Student: How does the starting minibinder sit on its target, a bacterial hydrogenase maturation protease?

Target: MIFEEQLRGGVSAPPRKILILGVGNLLLKDDGFGVHLINSLKDTAFPPNITLLEAGTVSHQLIPLLRETDHLIVVDVVEAGDMPGSLFRFSPDDMNFPSEQKASLHQISLIDVLRMAELTGSRPKTVIIGVQPKDVSSWSLEMSEELKAVLPRVRELIFEELKKLGASS

Starting design: LTEEKKEELRKLLADFEERLKRLQEEYRRAVEAAKRRPSPEREMTVFVLAERIEQVIMYMEYLKEVLEED

The predicted pose of the binder on its target:
């Protein structure tokens, strides 16, 4: 009987490490969207290979973690000139660097930190789930109605990403 | 670190130094504008520029440490 030997031989690889990172300033209304998303997930039971993290800005202190992460999912607001609440899915390599406009501090920081991680070791395969904000300039802990309304859909997109990566299995 | 990656890190450090100079000039102008005509928007601009400056300084310090370790 060879069933048990074949089953044993096939399952020794450790699961891929996944980081879900919500970025933004919780005090600046819609700018805190990524943090609100992470907070909404903290009661969910995730496998040990999945880490949730929130950050006001993308710090270079994340570089050691990023070098040991296989897949990064970033949730952030993205100024794309679209209707508030519009959703985007892209990689850092797809970001157009307009010259002219100020990408948010988060986007610039993410690119710089991923570049430093790559140059000092490795970087994770990264996807960004972005949301068009309405207001990132008002002092408020409460998001616009448009961003509150899309938060459940972004949670669904997170689980869809995890399913694609095989983490739910 | 390979010598090729060290050279890329030096180029990135030089880019941060150039960005820091531009951000410091933008910050100085933003502070002047907020003093002349206070508004919530001008105060927010000063805040954002200060955060960018601090972050670029921290990135530069990190890269210098990495390059010193060889």
């Amino acid at each position: 009987m060879i069933f048990e030997e074949q089953l044993r031989g096939g399952v020794s690889a450790p699961p891929r490490k996944i980081l879900i990172l919500g970025v933004g300033n919780l005090l600046l209304k819609d700018d805190g969207f990524g943090v609100h998303l992470i907070n909404s997930l903290k009661d969910t039971a995730f496998p040990p290979n999945i880490t949730l993290l929130e950050a006001g800005t993308v710090s270079h202190q994340l570089i050691p973690l990023l070098r040991e992460t296989d897949h990064l999912i970033v949730v952030d607001v993205v100024e794309a000139g679209d209707m508030p609440g519009s959703l985007f899915r892209f990689s850092p390599d797809d970001m157009n660097f307009p010259s002219e406009q100020k990408a948010s501090l988060h986007q610039i920081s993410l690119i710089d930190v991923l570049r430093m991680a790559e140059l000092t070791g490795s970087r994770p395969k990264t996807v960004i789930i972005g949301v068009q904000p309405k207001d990132v300039s008002s002092w408020s802990l409460e998001m616009s109605e448009e961003l509150k309304a899309v938060l459940p859909r972004v949670r669904e997109l997170i689980f869809e990403e995890l399913k694609k990566l095989g983490a739910s299995s | 670190l390979t010598e090729e990656k060290k050279e890329e890190l030096r180029k990135l450090l030089a880019d941060f130094e150039e960005r820091l100079k531009r951000l410091q000039e933008e910050y100085r102008r933003a502070v002047e504008a907020a003093k002349r005509r206070p508004s919530p928007e001008r105060e927010m601009t000063v805040f954002v520029l200060a955060e960018r400056i601090e972050q670029v300084i921290m990135y530069m310090e990190y890269l210098k440490e990495v390059l010193e370790e060889d």

Tutor: It uses two helices. On helix 1, Glu8 and Arg19 form salt bridges with target Arg115 and Asp112, respectively, while Leu9 and Phe16 add packing along the same target helix. On helix 2, Gln55 and Tyr59 hydrogen-bond to the backbone of target Val58, and Met44 and Phe47 rest against target Trp139 in a loop. The structures and the effects on binding are all computational predictions, not measured by experiment.

Student: With that as the baseline, what does p.Leu12Asn/p.Glu26Lys do in the first trial?

Tutor: The modelled interaction gets much weaker. Binder Leu12 grazes target Arg115, Met116 and Leu119, whereas asparagine settles against Leu119, possibly a poor neighbor for a polar amide. Binder position 26, also on helix 1, trades a faint contact with target Lys102 for one with Glu100. These small shifts do not clearly explain so large an effect.

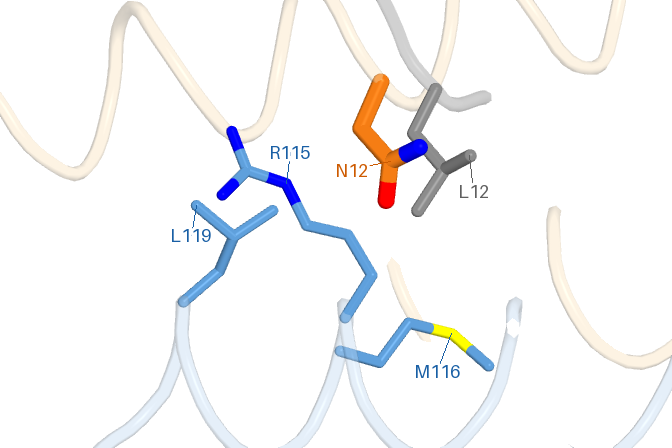
Binder p.Leu12Asn near target Arg115, Met116 and Leu119, with the old side chain gray, the new one orange and target residues blue. Only one of the repeated predictions is pictured each time, with dashes for its possible hydrogen bonds; some don't hold up in repeat predictions, and the text doesn't count them.

Student: What about p.Phe47Tyr/p.Met58Tyr, on helix 2?

Tutor: That is a predicted loss. Binder Tyr47 keeps the contact with target Trp139, and its hydroxyl adds a hydrogen bond to target Asn25. Binder Tyr58 lies against target His60, as methionine does. A rigid ring may fit there less easily than a flexible chain, but the two substitutions are not separated.

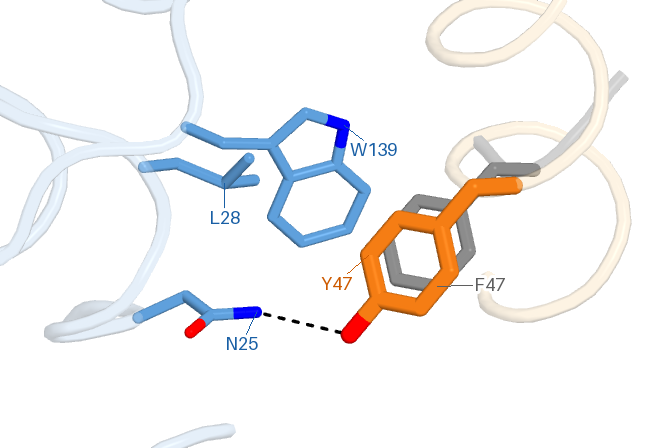
Binder p.Phe47Tyr with target Asn25, Leu28 and Trp139.

Student: How does p.Glu8Trp/p.Leu9Thr fare?

Tutor: It is computed to be strongly unfavorable. In the baseline, both binder residues touch target Leu119, and Glu8 pairs with target Arg115. The variant cannot be placed reliably, so its contacts are unknown. Tryptophan lacks the charge for that salt bridge and threonine offers less nonpolar surface, so either could contribute.

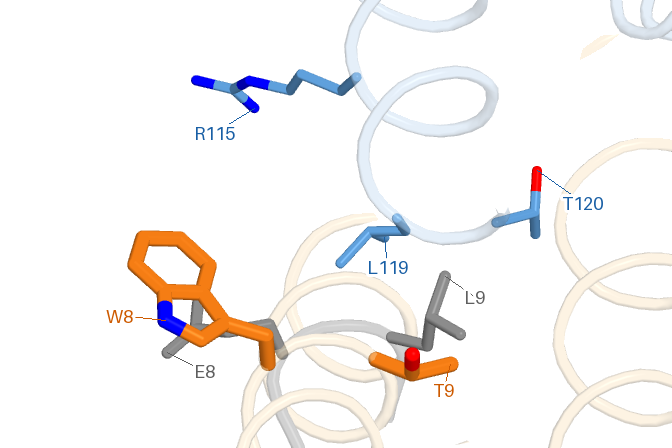
Binder p.Glu8Trp/p.Leu9Thr with target Arg115, Leu119 and Thr120.

Student: And p.Arg19His/p.Phe47Tyr?

Tutor: A large predicted loss, again with no dependable binding arrangement. Histidine is shorter than arginine and usually neutral, so it probably cannot replace binder Arg19's salt bridge to target Asp112. Whether binder Tyr47 still reaches target Trp139 is unknown.

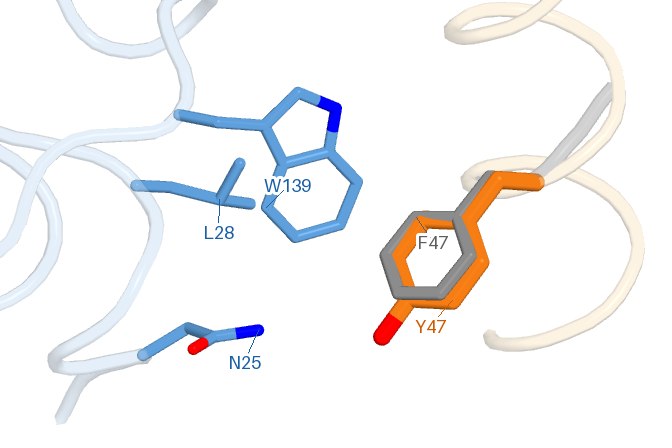
Binder p.Phe47Tyr, overlaid on the earlier design's pose, near target Asn25, Leu28 and Trp139.

Student: What happens with p.Tyr59Ser/p.Val66Thr?

Tutor: The modelled interaction weakens greatly. Besides its bond to target Val58, binder Tyr59 touches target His60, Asp112, Val113 and Met116. Serine keeps only Met116. Binder Gln55 also loses its bond to Val58, although binder Arg52 gains a salt bridge to target Glu100. Binder position 66 just brushes target Thr120 either way, so the missing ring is the likelier cause.

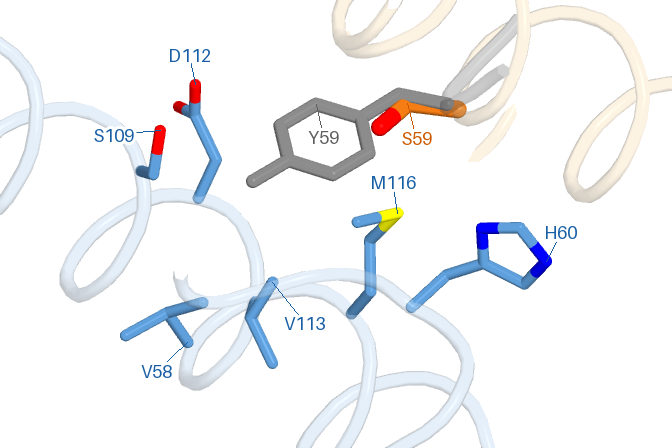
Binder p.Tyr59Ser with target Val58, His60, Asp112, Val113 and Met116.

Student: How does p.Phe47Tyr/p.Arg52Leu compare with the baseline?

Tutor: It gives a predicted gain, and both substitutions enter the baseline. Binder Tyr47 hydrogen-bonds to target Asn25 while its ring stays against target Trp139. Binder Leu52 touches target Leu105, as arginine does, but brings no charge to that nonpolar neighbor. Both changes are chemically plausible, and neither can take the credit alone.

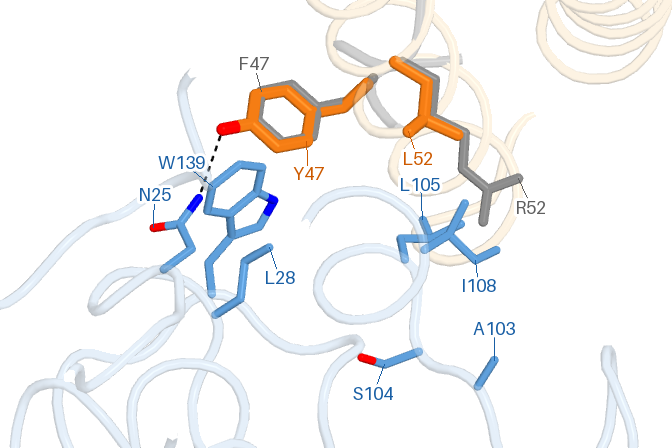
Binder p.Phe47Tyr/p.Arg52Leu with target Asn25, Leu28, Leu105, Ile108 and Trp139.

Student: What does p.Gln55Ile/p.Tyr62Phe do?

Tutor: The pair is computed to be unfavorable. Binder Gln55 hydrogen-bonds to target Ser109 and the Val58 backbone, whereas isoleucine only leans on target Thr57 and Leu105. Binder Phe62 keeps tyrosine's contacts with target His60, Ile63 and Met116, which suggests that the cost lies mainly in the lost amide.

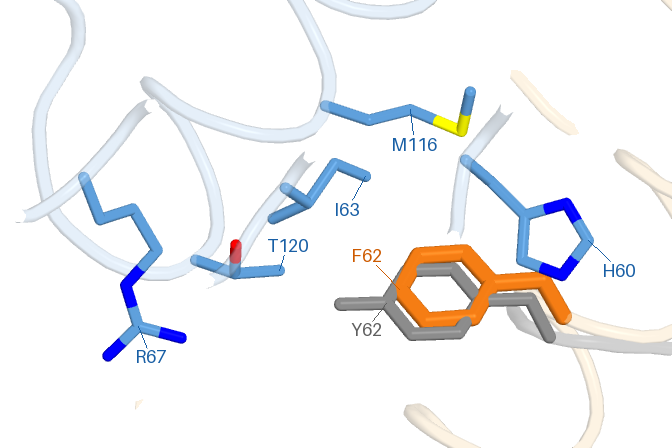
Binder p.Tyr62Phe with target His60, Ile63, Arg67 and Met116.

Student: And the trial of p.Leu12Gln/p.Met44Leu?

Tutor: The predicted loss is large, and the variant's placement is too uncertain to describe. In the baseline, binder Met44 lies against target Leu28, Ser137 and Trp139, where branched leucine might fit poorly. Glutamine also makes binder position 12 polar, near target Met116 and Leu119. Both explanations remain conjecture.

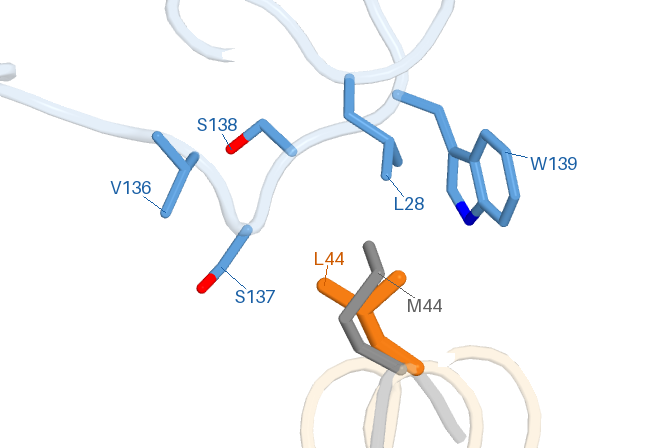
Binder p.Met44Leu, overlaid on the earlier design's pose, near target Leu28, Ser137, Ser138 and Trp139.

Student: What comes of p.Tyr47Phe/p.Gln55Trp?

Tutor: The modelled interaction gets far weaker. Binder Phe47 keeps target Trp139 but loses the bond to Asn25. Binder Trp55 presses against target Thr57, Leu105 and Ser109 without either of glutamine's hydrogen bonds. Binder Phe16 and Met58 also lose touch with target Met116 and His60, respectively, so the bulky indole may be shifting the binder.

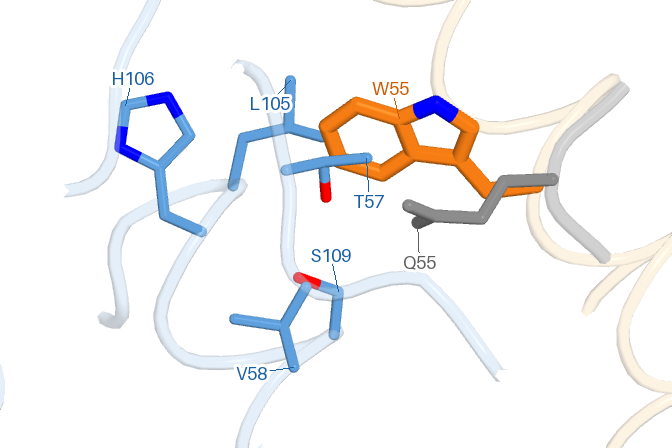
Binder p.Gln55Trp with target Thr57, Val58, Leu105 and Ser109.

Student: How about p.Leu52Ala/p.Met58Gly?

Tutor: The modelled interaction gets stronger, and this becomes the baseline. Binder Ala52 gives up the contact with target Leu105, and Gly58 hardly reaches target His60. Elsewhere, binder Pro40 gains a backbone hydrogen bond to target Trp139, Tyr47 settles against target Asn25, and Tyr59 adds target Ser59. Smaller side chains may let helix 2 seat better, despite glycine's usual cost in a helix, but their separate effects are unknown.

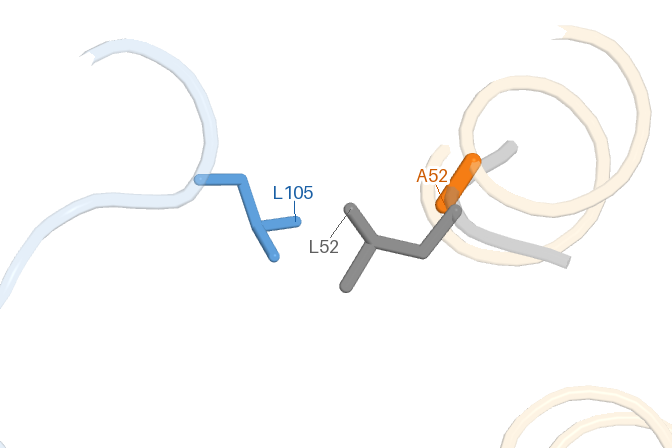
Binder p.Leu52Ala with target Leu105.

Student: What is the effect of p.Lys5Arg/p.Glu61Ala?

Tutor: Predicted binding is essentially unchanged, so the baseline stays. Binder Arg5 lies against target Leu119, like lysine, and adds a hydrogen bond to the backbone of target Gly121. That bond may be worth little if water competes for it. Binder position 61 has no lasting target contact in either form.

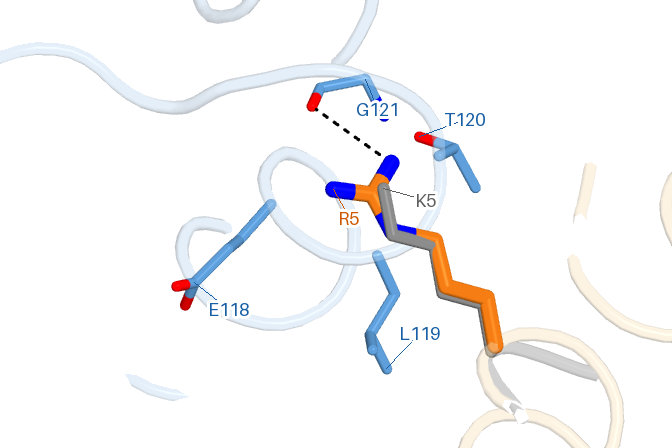
Binder p.Lys5Arg with target Glu118, Leu119, Thr120 and Gly121.

Student: And p.Glu8Gln/p.Tyr62Phe?

Tutor: It is computed to be about neutral and is not kept. Binder Gln8 turns the salt bridge with target Arg115 into a hydrogen bond and still touches target Leu119. Binder Phe62 loses the bond that tyrosine now makes to target Arg67, but keeps target His60 and Ile63 and adds Met116 and Thr120. Each exchange may be roughly even, or the two may offset each other.

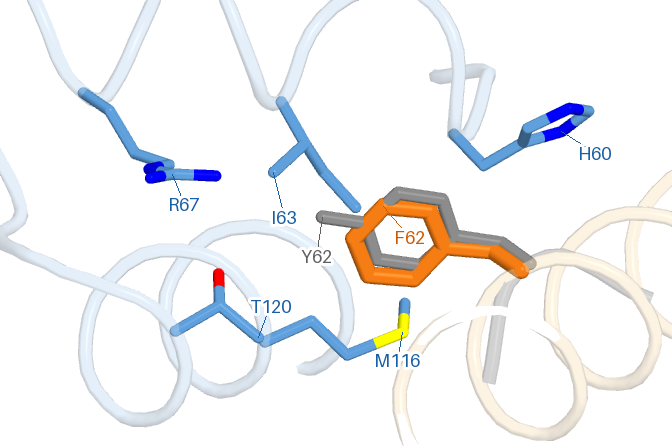
Binder p.Tyr62Phe with target His60, Ile63, Arg67, Met116 and Thr120.

Student: How does p.Phe16Tyr/p.Pro40Asp turn out?

Tutor: As a large predicted loss. Binder Tyr16 gains a hydrogen bond to target Asp112 but leaves Met116, and binder Tyr59 loses its contact with that aspartate. Binder Asp40 keeps the backbone bond to target Trp139 and adds packing there. Binder Leu12 also gains contact with target Met116, and Tyr62 bonds to target Thr120. With so much added, the contacts do not readily explain the result, though the new hydroxyl may disturb the central packing.

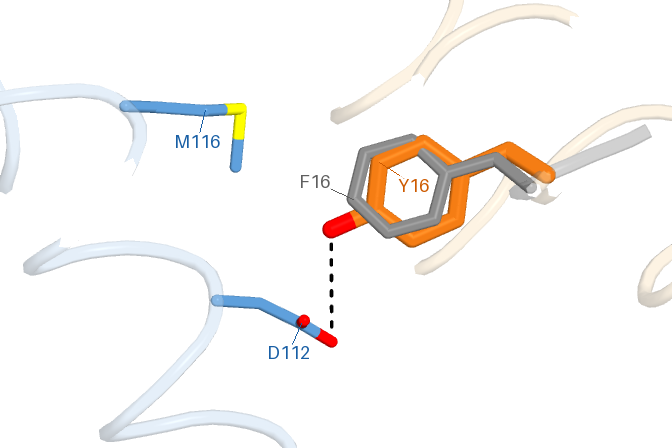
Binder p.Phe16Tyr with target Asp112 and Met116.

Student: What about p.Arg19Ala/p.Tyr59Asn?

Tutor: That is computed to be highly unfavorable. Binder Ala19 loses the salt bridge to target Asp112. Binder Asn59 bonds to the backbone of target His60 instead of Val58, and retains only target Met116 from the ring's broad footprint. Binder Tyr62 loses its bond to target Arg67 too. Both the missing charge and the missing ring could matter.

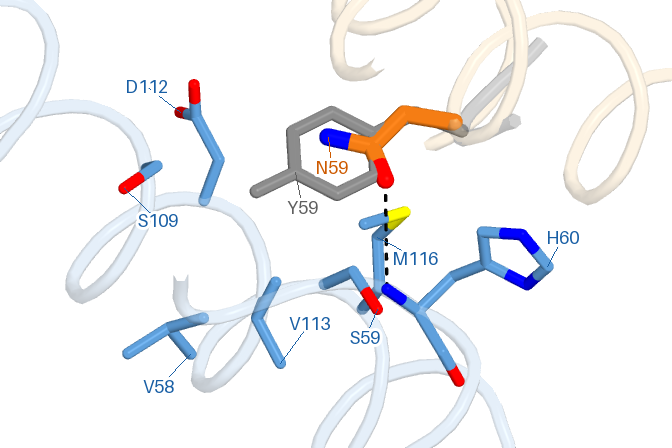
Binder p.Tyr59Asn with target Val58, His60, Asp112 and Met116.

Student: What does p.Leu12Arg/p.Glu43Ala give?

Tutor: A much weaker modelled interaction. In place of leucine's light contacts, binder Arg12 puts a positive charge near target Arg115, and binder Glu8 loses its salt bridge to that residue. Repulsion is a reasonable inference, since binder position 43 only skims target Trp139 before and after.

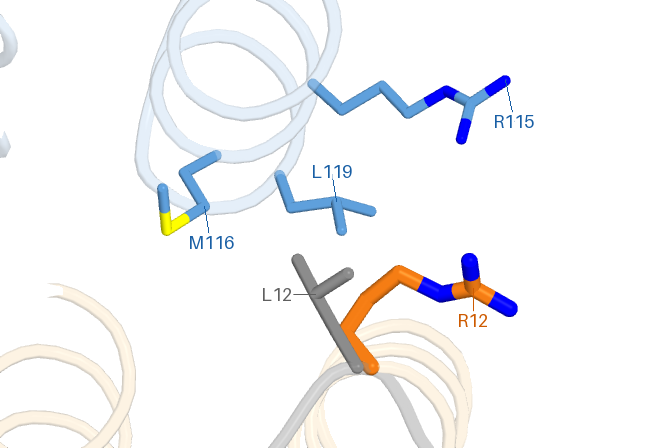
Binder p.Leu12Arg with target Arg115, Met116 and Leu119.

Student: And p.Arg19His/p.Tyr59Arg?

Tutor: The predicted loss is large. Binder His19 makes no steady contact, while binder Arg59 takes over the salt bridge to target Asp112, bonds to target Ser109 and still touches Met116. However, tyrosine's bond to target Val58 and much of its packing disappear, along with both hydrogen bonds of binder Gln55 and the one from binder Tyr62 to target Arg67. Relocating the salt bridge apparently cannot compensate for that network.

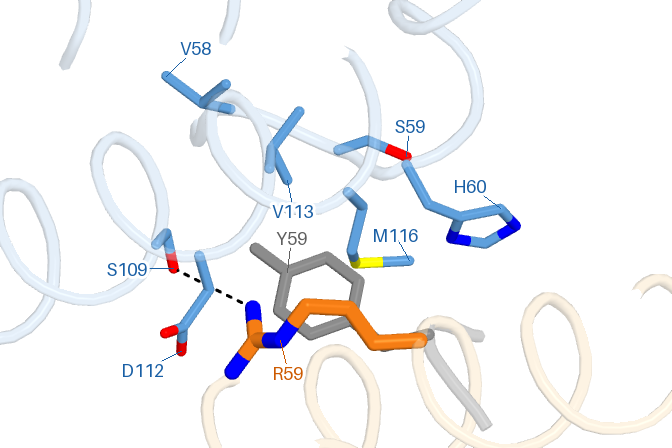
Binder p.Tyr59Arg with target Val58, Ser109, Asp112 and Met116.

Student: Which design is best overall?

Tutor: The one carrying p.Phe47Tyr/p.Arg52Ala/p.Met58Gly, with position 52 reached by way of leucine. It shows a large predicted gain over the start, and its interface is modelled with confidence.

Final design: LTEEKKEELRKLLADFEERLKRLQEEYRRAVEAAKRRPSPEREMTVYVLAEAIEQVIGYMEYLKEVLEED

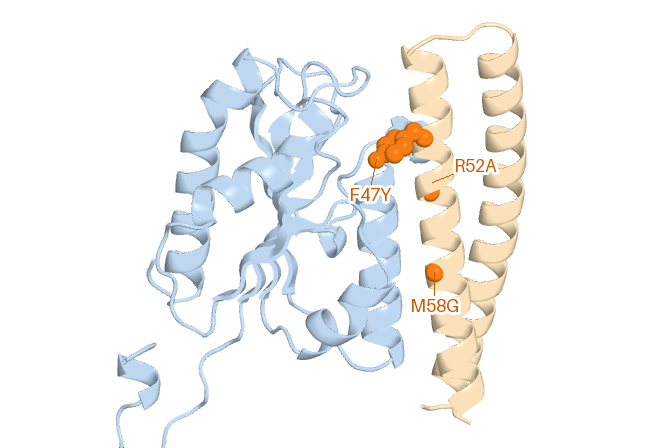
The final complex, with the target pale blue, the binder pale orange and the side chains changed by p.Phe47Tyr/p.Arg52Ala/p.Met58Gly as orange spheres.

Student: What does this target want from a binder?

Tutor: The substitutions come in pairs, so preferences at single positions are inferences. On binder helix 2, the predictions favor glutamine at 55 and tyrosine at 59, both bonded to the target Val58 backbone, with the ring spanning target His60 to Met116. Around target Trp139, they favor binder Pro40, flexible Met44 and Tyr47, whose hydroxyl reaches target Asn25. Small residues at binder 52 and 58 are favored together, and binder 62 appears to accept tyrosine or phenylalanine.

On helix 1, they favor Arg19 opposite target Asp112, Glu8 or perhaps glutamine opposite target Arg115, and nonpolar Leu9, Leu12 and Phe16 along target Met116 and Leu119. They disfavor designs that make binder 12 polar or positive, remove the charge at 19, swap the amide at 55 for a hydrophobic group, or give up the ring at 59, even when new contacts appear in exchange.